Nanobody variants against a PemK/MazF family toxin

The nanobody covers a patch of strands and loops, with both hydrophobic and polar side chains, on a PemK/MazF family toxin from an Actinomycetes type II toxin-antitoxin system.

Target sequence: MRRGEIWTVLADGYARKPRPVVVVQNDEIEGFDSTVVCLMISFTSDDMTTRVKVPPTAQNGLIKISWVMTEKILAVHTSALGQRIGILEDDVMRQVEKKLAHVLAL

Starting nanobody: EVQLLESGGGEVQPGGSLRLSCAASGFTSSNYAMSWYRQAPGKQREWVSTISDDGTTLYAESVKGRFTISRDNAKNTLYLQMSSLRAEDTAVYYCAKIREDIEFGPKREDFYDYWGQGTLVTVKP

Predicted starting complex, target first:
């Protein structure tokens, strides 16, 4: 998997409510059985400064307006990633990078 | 019982138009993303277009600008308006219903739980 790709997370009960994540780990980081992701959500009730709006496209594989939650950073084992859905547009990924830098005080 | 029934296929000259229909029964189609797929002879089935439950439409690059997906909620019917048809559009066209609670991945065939029988579109050389 590569930075900017959107994947499903496999877990117990996965088939009931699969969750999308976006890979944010630098592709130059190799040799691990895990990757760093941000959670995605298909709606939000707020204008949170840590979230990036993602319009659905054929490239990114979303079918509704969604948000990358840059405050919801986690490491996932690569075996927990299910299906590749798509890849974020470059301009969206640049916004994600800015929000991550803010969230992490970098 | 969920059923999807495609119609409207046929033979057409290059540059022609056809409108496909998919009559849905056993569920309210406007509550789900609905898609058109197609399968040319000897090829894998490929995604064509999706309409989401909120009305957002998506198209494969190969059909964008030529095909229009729409839905008539009163008739519980999905449509695909095809124009500027080409030989490479010759295929069996299927409509499909996405699984409950899936809001992404329209290109993943395994995300659809019901499929119609298909309708053949032939674009003559």
């Amino acid at each position: 998997m590569r930075r900017g790709e959107i994947w499903t997370v496999l877990a117990d009960g996965y088939a009931r409510k699969p969750r999308p994540v976006v890979v944010v780990q630098n592709d130059e980081i190799e040799g691990f059985d895990s990757t760093v992701v941000c959670l995605m959500i298909s709606f939000t009730s707020d204008d949170m400064t840590t979230r990036v709006k993602v319009p659905p496209t054929a490239q990114n594989g979303l079918i509704k307006i969604s948000w990358v939650m840059t405050e919801k950073i986690l490491a996932v084992h690569t075996s927990a990633l299910g299906q590749r859905i798509g890849i974020l547009e470059d301009d969206v990924m640049r916004q994600v990078e800015k929000k991550l830098a803010h969230v992490l005080a970098l | 019982e969920v059923q999807l029934l495609e119609s409207g296929g046929g033979e057409v000259q290059p540059g022609g138009s056809l409108r496909l229909s998919c009559a849905a029964s056993g569920f309210t189609s406007s509550n789900y993303a609905m898609s058109w797929y197609r399968q040319a002879p000897g090829k894998q089935r490929e995604w064509v277009s999706t309409i989401s439950d909120d009305g957002t439409t998506l198209y494969a690059e190969s059909v964008k600008g030529r095909f229009t997906i729409s839905r008539d909620n009163a008739k519980n019917t999905l449509y695909l308006q095809m124009s500027s048809l080409r030989a490479e559009d010759t295929a069996v066209y299927y409509c499909a219903k996405i699984r409950e609670d899936i809001e992404f991945g329209p290109k993943r065939e395994d995300f659809y739980d019901y499929w119609g029988q298909g309708t053949l579109v032939t674009v003559k050389p």

Residues are numbered sequentially along each chain, not by an antibody scheme. Every structure and outcome in this ranked series is computed, not measured. Each design is made from the best design so far, initially the starting nanobody.

1. Q: In the binder's CDR3 loop, Phe111 grazes target Thr8. Is Phe111Tyr a predicted upgrade for binding? A: No, it's a large downgrade. The variant cannot be placed reliably on the target. The added hydroxyl may be awkward to bury, but so faint a contact does not explain the loss.

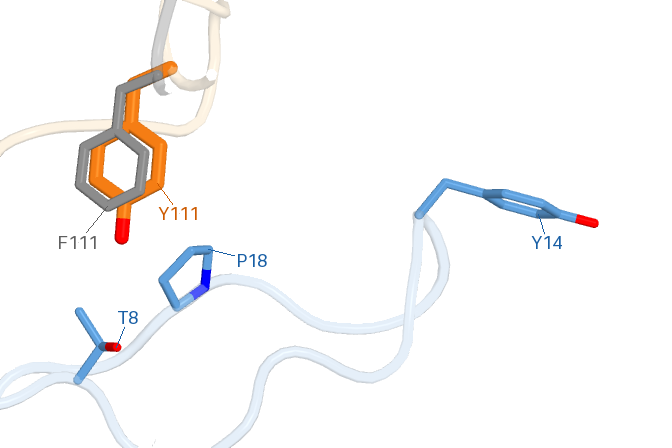
Phe111Tyr, with the old side chain gray, the new one orange, and target Thr8, Tyr14 and Pro18 blue. Throughout, dashed lines are the polar contacts of just the one model drawn; only those that persist from model to model count as bonds in the text.

2. Q: In CDR2, binder Thr50 brushes target Ile63, and binder Asp53 forms a salt bridge with target Lys64. Would Thr50Tyr plus Asp53Trp disrupt binding? A: Yes, predicted binding is disrupted. No dependable complex emerges. The lost charge or the added bulk could be responsible, and neither swap can be blamed alone.

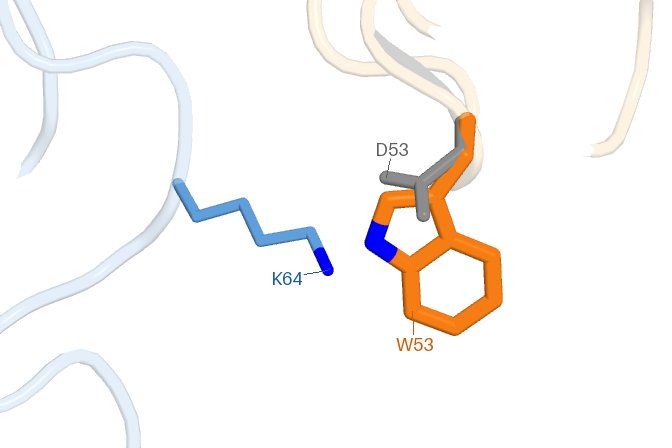
Asp53Trp, laid onto the earlier design's pose, beside target Lys64.

3. Q: Binder Leu58 in CDR2 rests against target Pro56, Thr57 and Ile63. Is modelled binding preserved, improved, or reduced following Leu58Tyr? A: Sharply reduced. The binder's placement becomes uncertain, perhaps because the ring is too large for the space leucine fills.

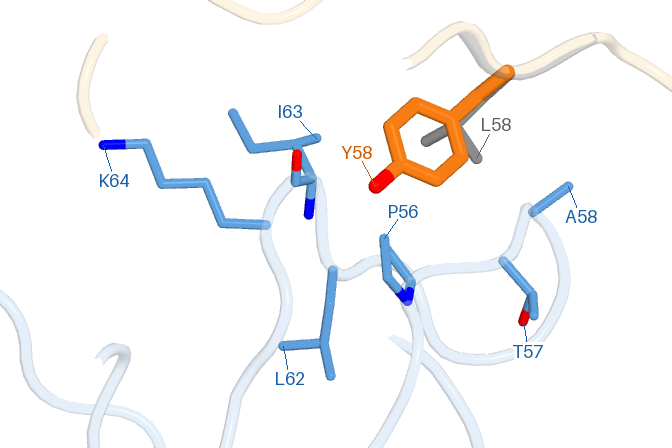
Leu58Tyr, overlaid on the earlier pose, near target Pro56, Thr57 and Ile63.

4. Q: Binder Pro106 in CDR3 lies against target Gly61 and Ile63. Does Pro106Asn make the binder less effective? A: Yes, far less effective in the prediction. No clear binding arrangement remains. Proline probably both stiffens the loop and offers a nonpolar surface, which asparagine would not.

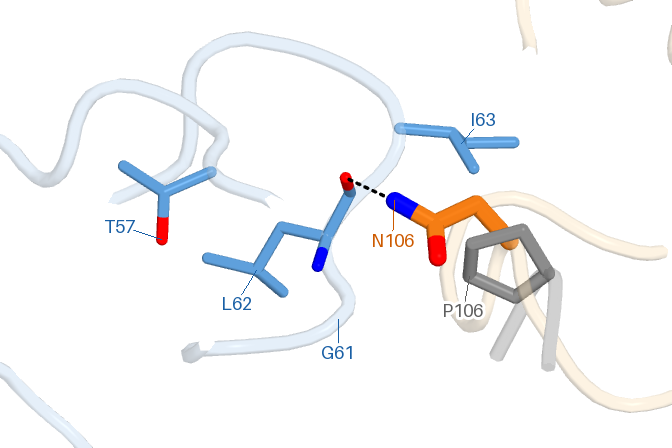
Pro106Asn near target Gly61, Leu62 and Ile63.

5. Q: Binder Ile102 in CDR3 only just reaches target Pro18. Is Ile102Asp an upgrade over the best design so far? A: No, it's a steep predicted downgrade. The complex is too uncertain to read contacts from. A charge may be unwelcome beside the nonpolar proline ring.

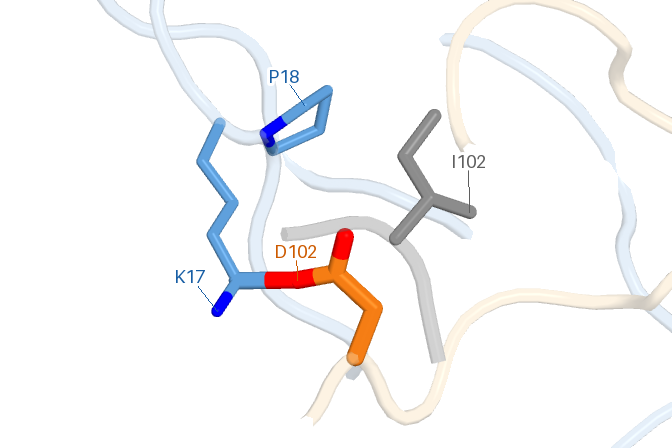
Ile102Asp beside target Lys17 and Pro18.

6. Q: Binder Glu103 in CDR3 hydrogen-bonds to target Ser42 and leans on target Lys64. Would Glu103Tyr disrupt binding? A: No, it greatly enhances predicted binding, and the swap is kept. Tyrosine nestles against target Pro20, Ile41, Ser42 and Lys64, and its backbone hydrogen-bonds to that of target Ile63. The ring probably fills a partly hydrophobic surface that glutamate leaves uncovered. Elsewhere, binder Asp101 gains a salt bridge with target Lys17, and binder Phe111 settles against target Pro18 and Ile85.

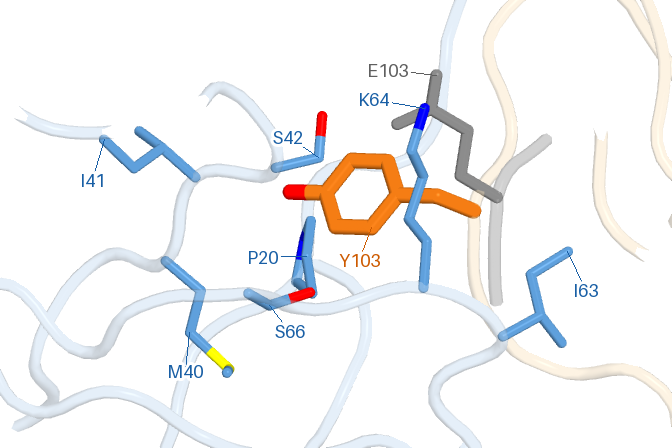
Glu103Tyr among target Pro20, Ile41, Ser42, Ile63 and Lys64.

7. Q: Binder Gly105 in CDR3 shares a backbone hydrogen bond with target Gly61. Is computed binding preserved, improved, or reduced following Gly105Tyr? A: Greatly reduced. The binder has no well-defined position. This close approach likely depends on glycine's small size or its unusual backbone freedom.

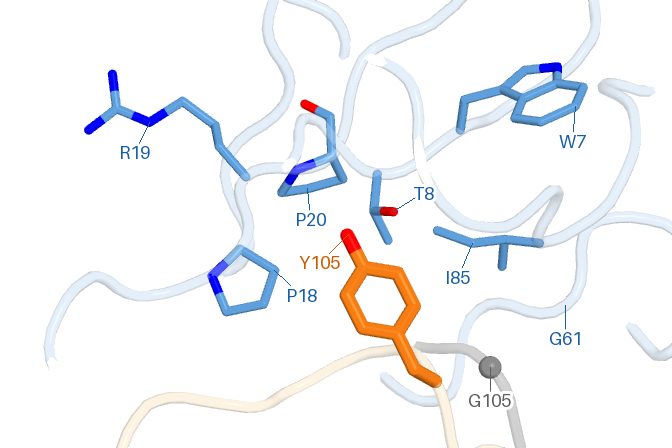
Gly105Tyr with target Thr8, Pro18, Pro20, Gly61 and Ile85.

8. Q: Binder Arg108 in CDR3 lies against target Gln83 and hydrogen-bonds to it. Does Arg108Asp make the binder less effective? A: No, it is predicted to be more effective, and this becomes the best design so far. Aspartate hardly reaches Gln83, and binder Phe111 loses its packing against target Ile85, so the contacts do not explain the gain. An acidic side chain might be more comfortable near target Arg84.

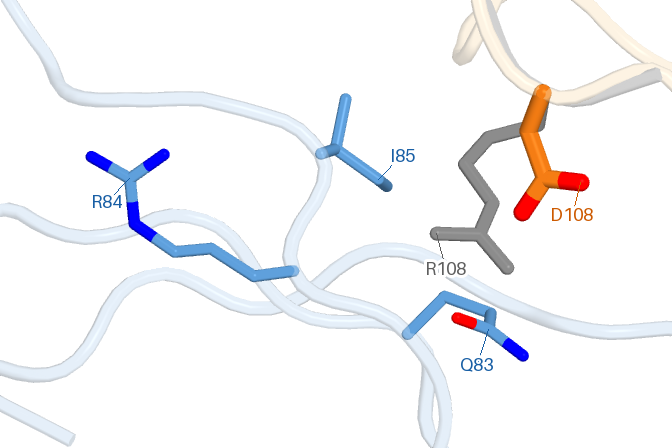
Arg108Asp near target Gln83, Arg84 and Ile85.

9. Q: Binder Leu58 now sits against target Thr57 and Ile63. Is Leu58Arg an upgrade for binding? A: No, it's a large predicted downgrade. No trustworthy complex results. Like tyrosine, the long, charged arginine probably fits poorly where a compact hydrophobic side chain sits.

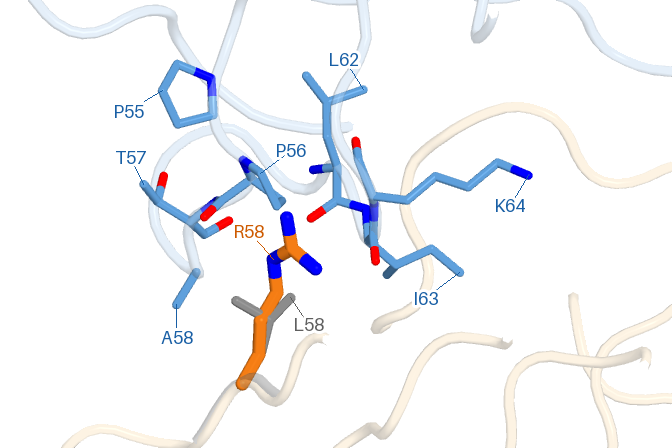
Leu58Arg, overlaid on the earlier pose, near target Pro56, Thr57 and Ile63.

10. Q: Binder Asp101 in CDR3 forms a salt bridge with target Lys17. Would Asp101Leu disrupt binding? A: Yes, modelled binding is weakened. Leucine touches Lys17 but cannot pair with its charge. The cost may come from that lost pairing, from placing a bulky hydrophobic group in a polar spot, or both.

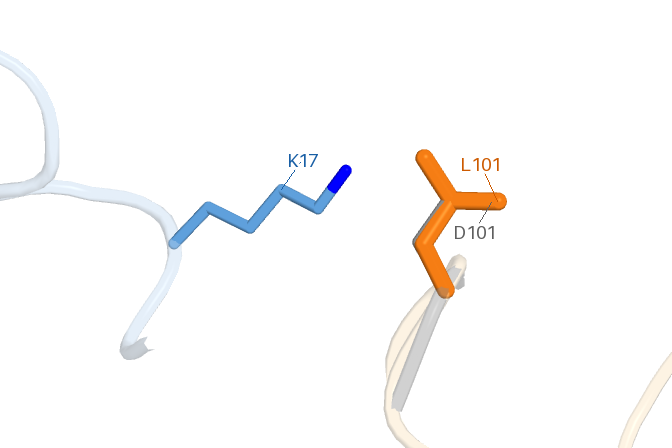
Asp101Leu beside target Lys17.

11. Q: Binder Tyr103 covers target Pro20, Ile41, Ser42 and Lys64, with a backbone hydrogen bond to target Ile63. Is predicted binding preserved, improved, or reduced following Tyr103Asp? A: Reduced. Aspartate keeps the backbone bond and the Lys64 contact, and hydrogen-bonds to Ser42, but gives up Pro20 and Ile41, which likely accounts for the decline. Binder Thr50 and Thr56 also lose their packing against target Ile63 and Pro56, respectively.

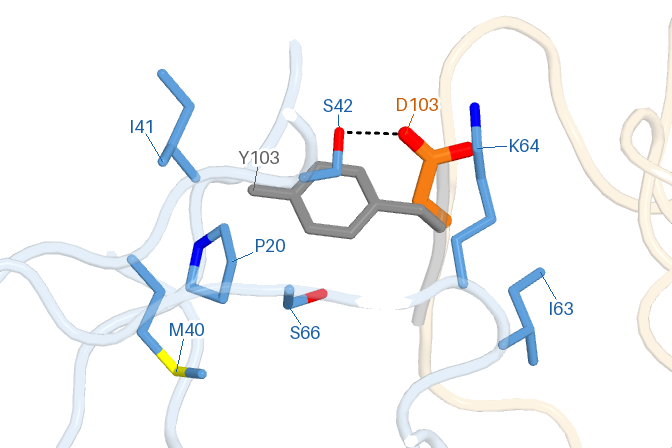
Tyr103Asp among target Pro20, Ile41, Ser42, Ile63 and Lys64.

12. Q: Binder Thr56 in CDR2 rests on target Pro56, and binder Ile102 now rests on target Pro18. Does Thr56Ile plus Ile102Asp make the binder less effective? A: Yes, it is expected to be far less effective. Its placement is unreliable. Ile102Asp is the likelier cause, having done badly alone, but Thr56Ile is not tested separately.

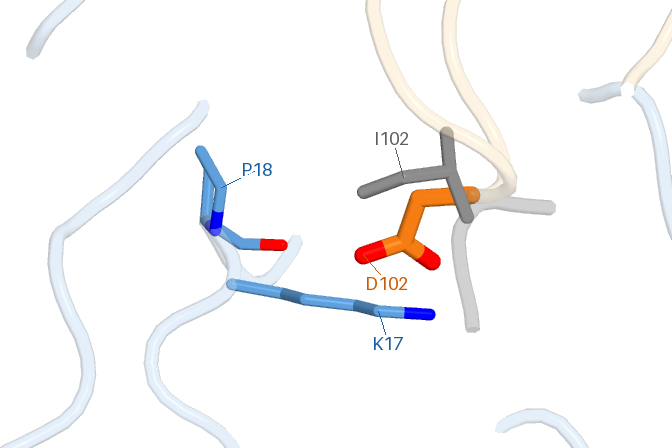
Ile102Asp with target Lys17 and Pro18.

13. Q: Binder Tyr103 still spans target Pro20, Ile41, Ser42 and Lys64. Is Tyr103Glu, a return to the starting residue, an upgrade? A: No, it's a major predicted downgrade. Glutamate hydrogen-bonds to Ser42, keeps the backbone bond to target Ile63, and adds a salt bridge to its contact with Lys64. However, it leaves Pro20 and Ile41, and binder Thr50 loses its packing against Ile63. Polar bonds apparently cannot replace the ring's broad contact.

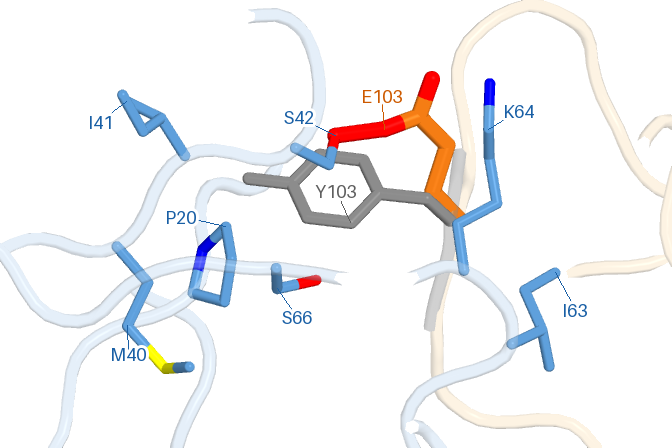
Tyr103Glu among target Pro20, Ile41, Ser42, Ile63 and Lys64.

14. Q: Binder Leu58 presses against target Thr57 and Ile63. Would Leu58Glu disrupt binding? A: Yes, computed binding is severely disrupted. The model finds no convincing arrangement. With both charges and tyrosine faring badly, this site seems to prefer leucine's shape and nonpolar character.

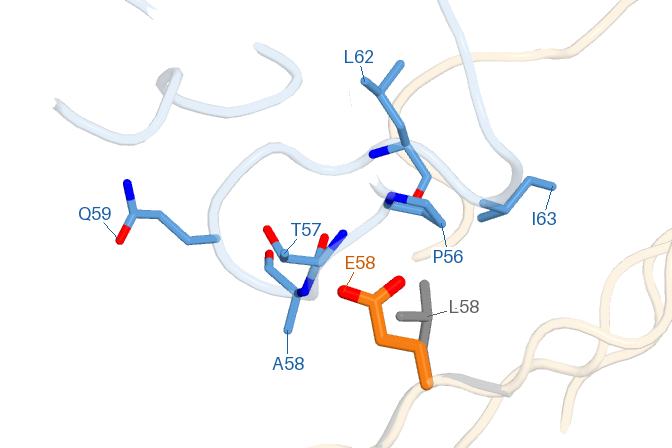
Leu58Glu, overlaid on the earlier pose, near target Thr57, Ala58 and Ile63.

15. Q: Binder Thr56 contacts target Pro56. Is modelled binding preserved, improved, or reduced following Thr56Arg? A: Heavily reduced. The new contacts cannot be assigned with confidence. Arginine may be too long or too strongly charged for this spot beside proline.

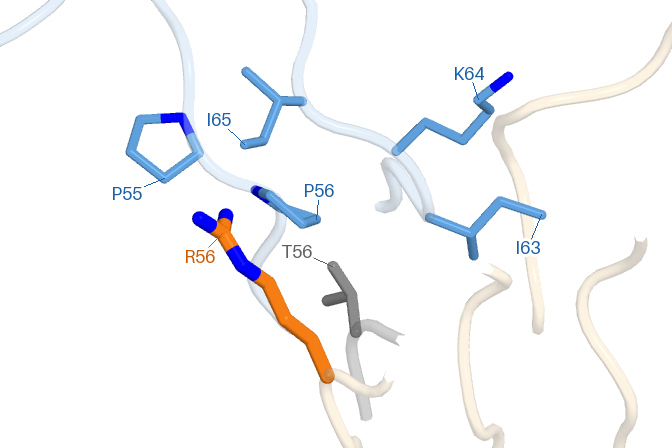
Thr56Arg near target Pro55, Pro56 and Lys64.

16. Q: In CDR3, binder Asp101 pairs with target Lys17, while binder Asp110 skims target Gln83. Does Asp101Gly plus Asp110Ser make the binder less effective? A: No, it is predicted to be more effective, and both swaps are kept. Serine hydrogen-bonds to Gln83, while glycine scarcely meets Lys17. The new bond or a freer loop may help, though neither swap can be credited alone. The salt bridge is dispensable here, suggesting that leucine at 101 suffers partly from its own bulk or hydrophobicity.

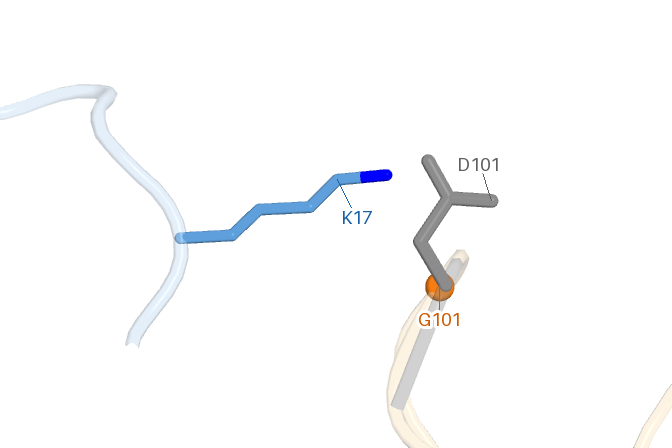
Asp101Gly beside target Lys17.

The best design overall carries Asp101Gly, Glu103Tyr, Arg108Asp and Asp110Ser. Its interface is confidently modelled, and its predicted binding ranks far above that of the starting nanobody.

Final sequence: EVQLLESGGGEVQPGGSLRLSCAASGFTSSNYAMSWYRQAPGKQREWVSTISDDGTTLYAESVKGRFTISRDNAKNTLYLQMSSLRAEDTAVYYCAKIREGIYFGPKDESFYDYWGQGTLVTVKP

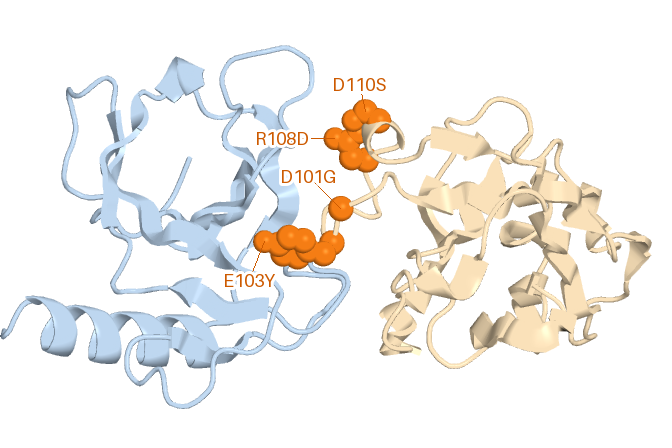
The whole final complex, with the target pale blue, the binder pale orange, and side chains that differ from the start as orange spheres.

What does this target want from a binder? The predictions favor a largely hydrophobic stretch of CDR3. Binder Tyr103 has the clearest support, with its ring over target Pro20 and Ile41. Beside it, binder Ile102 meets target Pro18, and binder Phe104, never varied, touches target Thr8, Pro18, Pro20, Leu62 and Ile85. A tiny Gly105 and a rigid Pro106 on the binder fit the target loop around Gly61 and Ile63.

In CDR2, they favor a nonpolar Leu58 against target Thr57 and Ile63, and a small Thr56 against target Pro56. Binder Ser52 hydrogen-bonds to the backbone of target Ile63, and binder Asp53 pairs with target Lys64. Near target Gln83, short polar side chains appear suitable, since binder Asp108 and Ser110 both hydrogen-bond to it in the final model.

On the binder, the predictions argue against acidic residues at 102 or 103, charges at 58, tyrosine at 58, 105 or 111, arginine at 56, leucine at 101, asparagine at 106, and large aromatics at 50 and 53 together.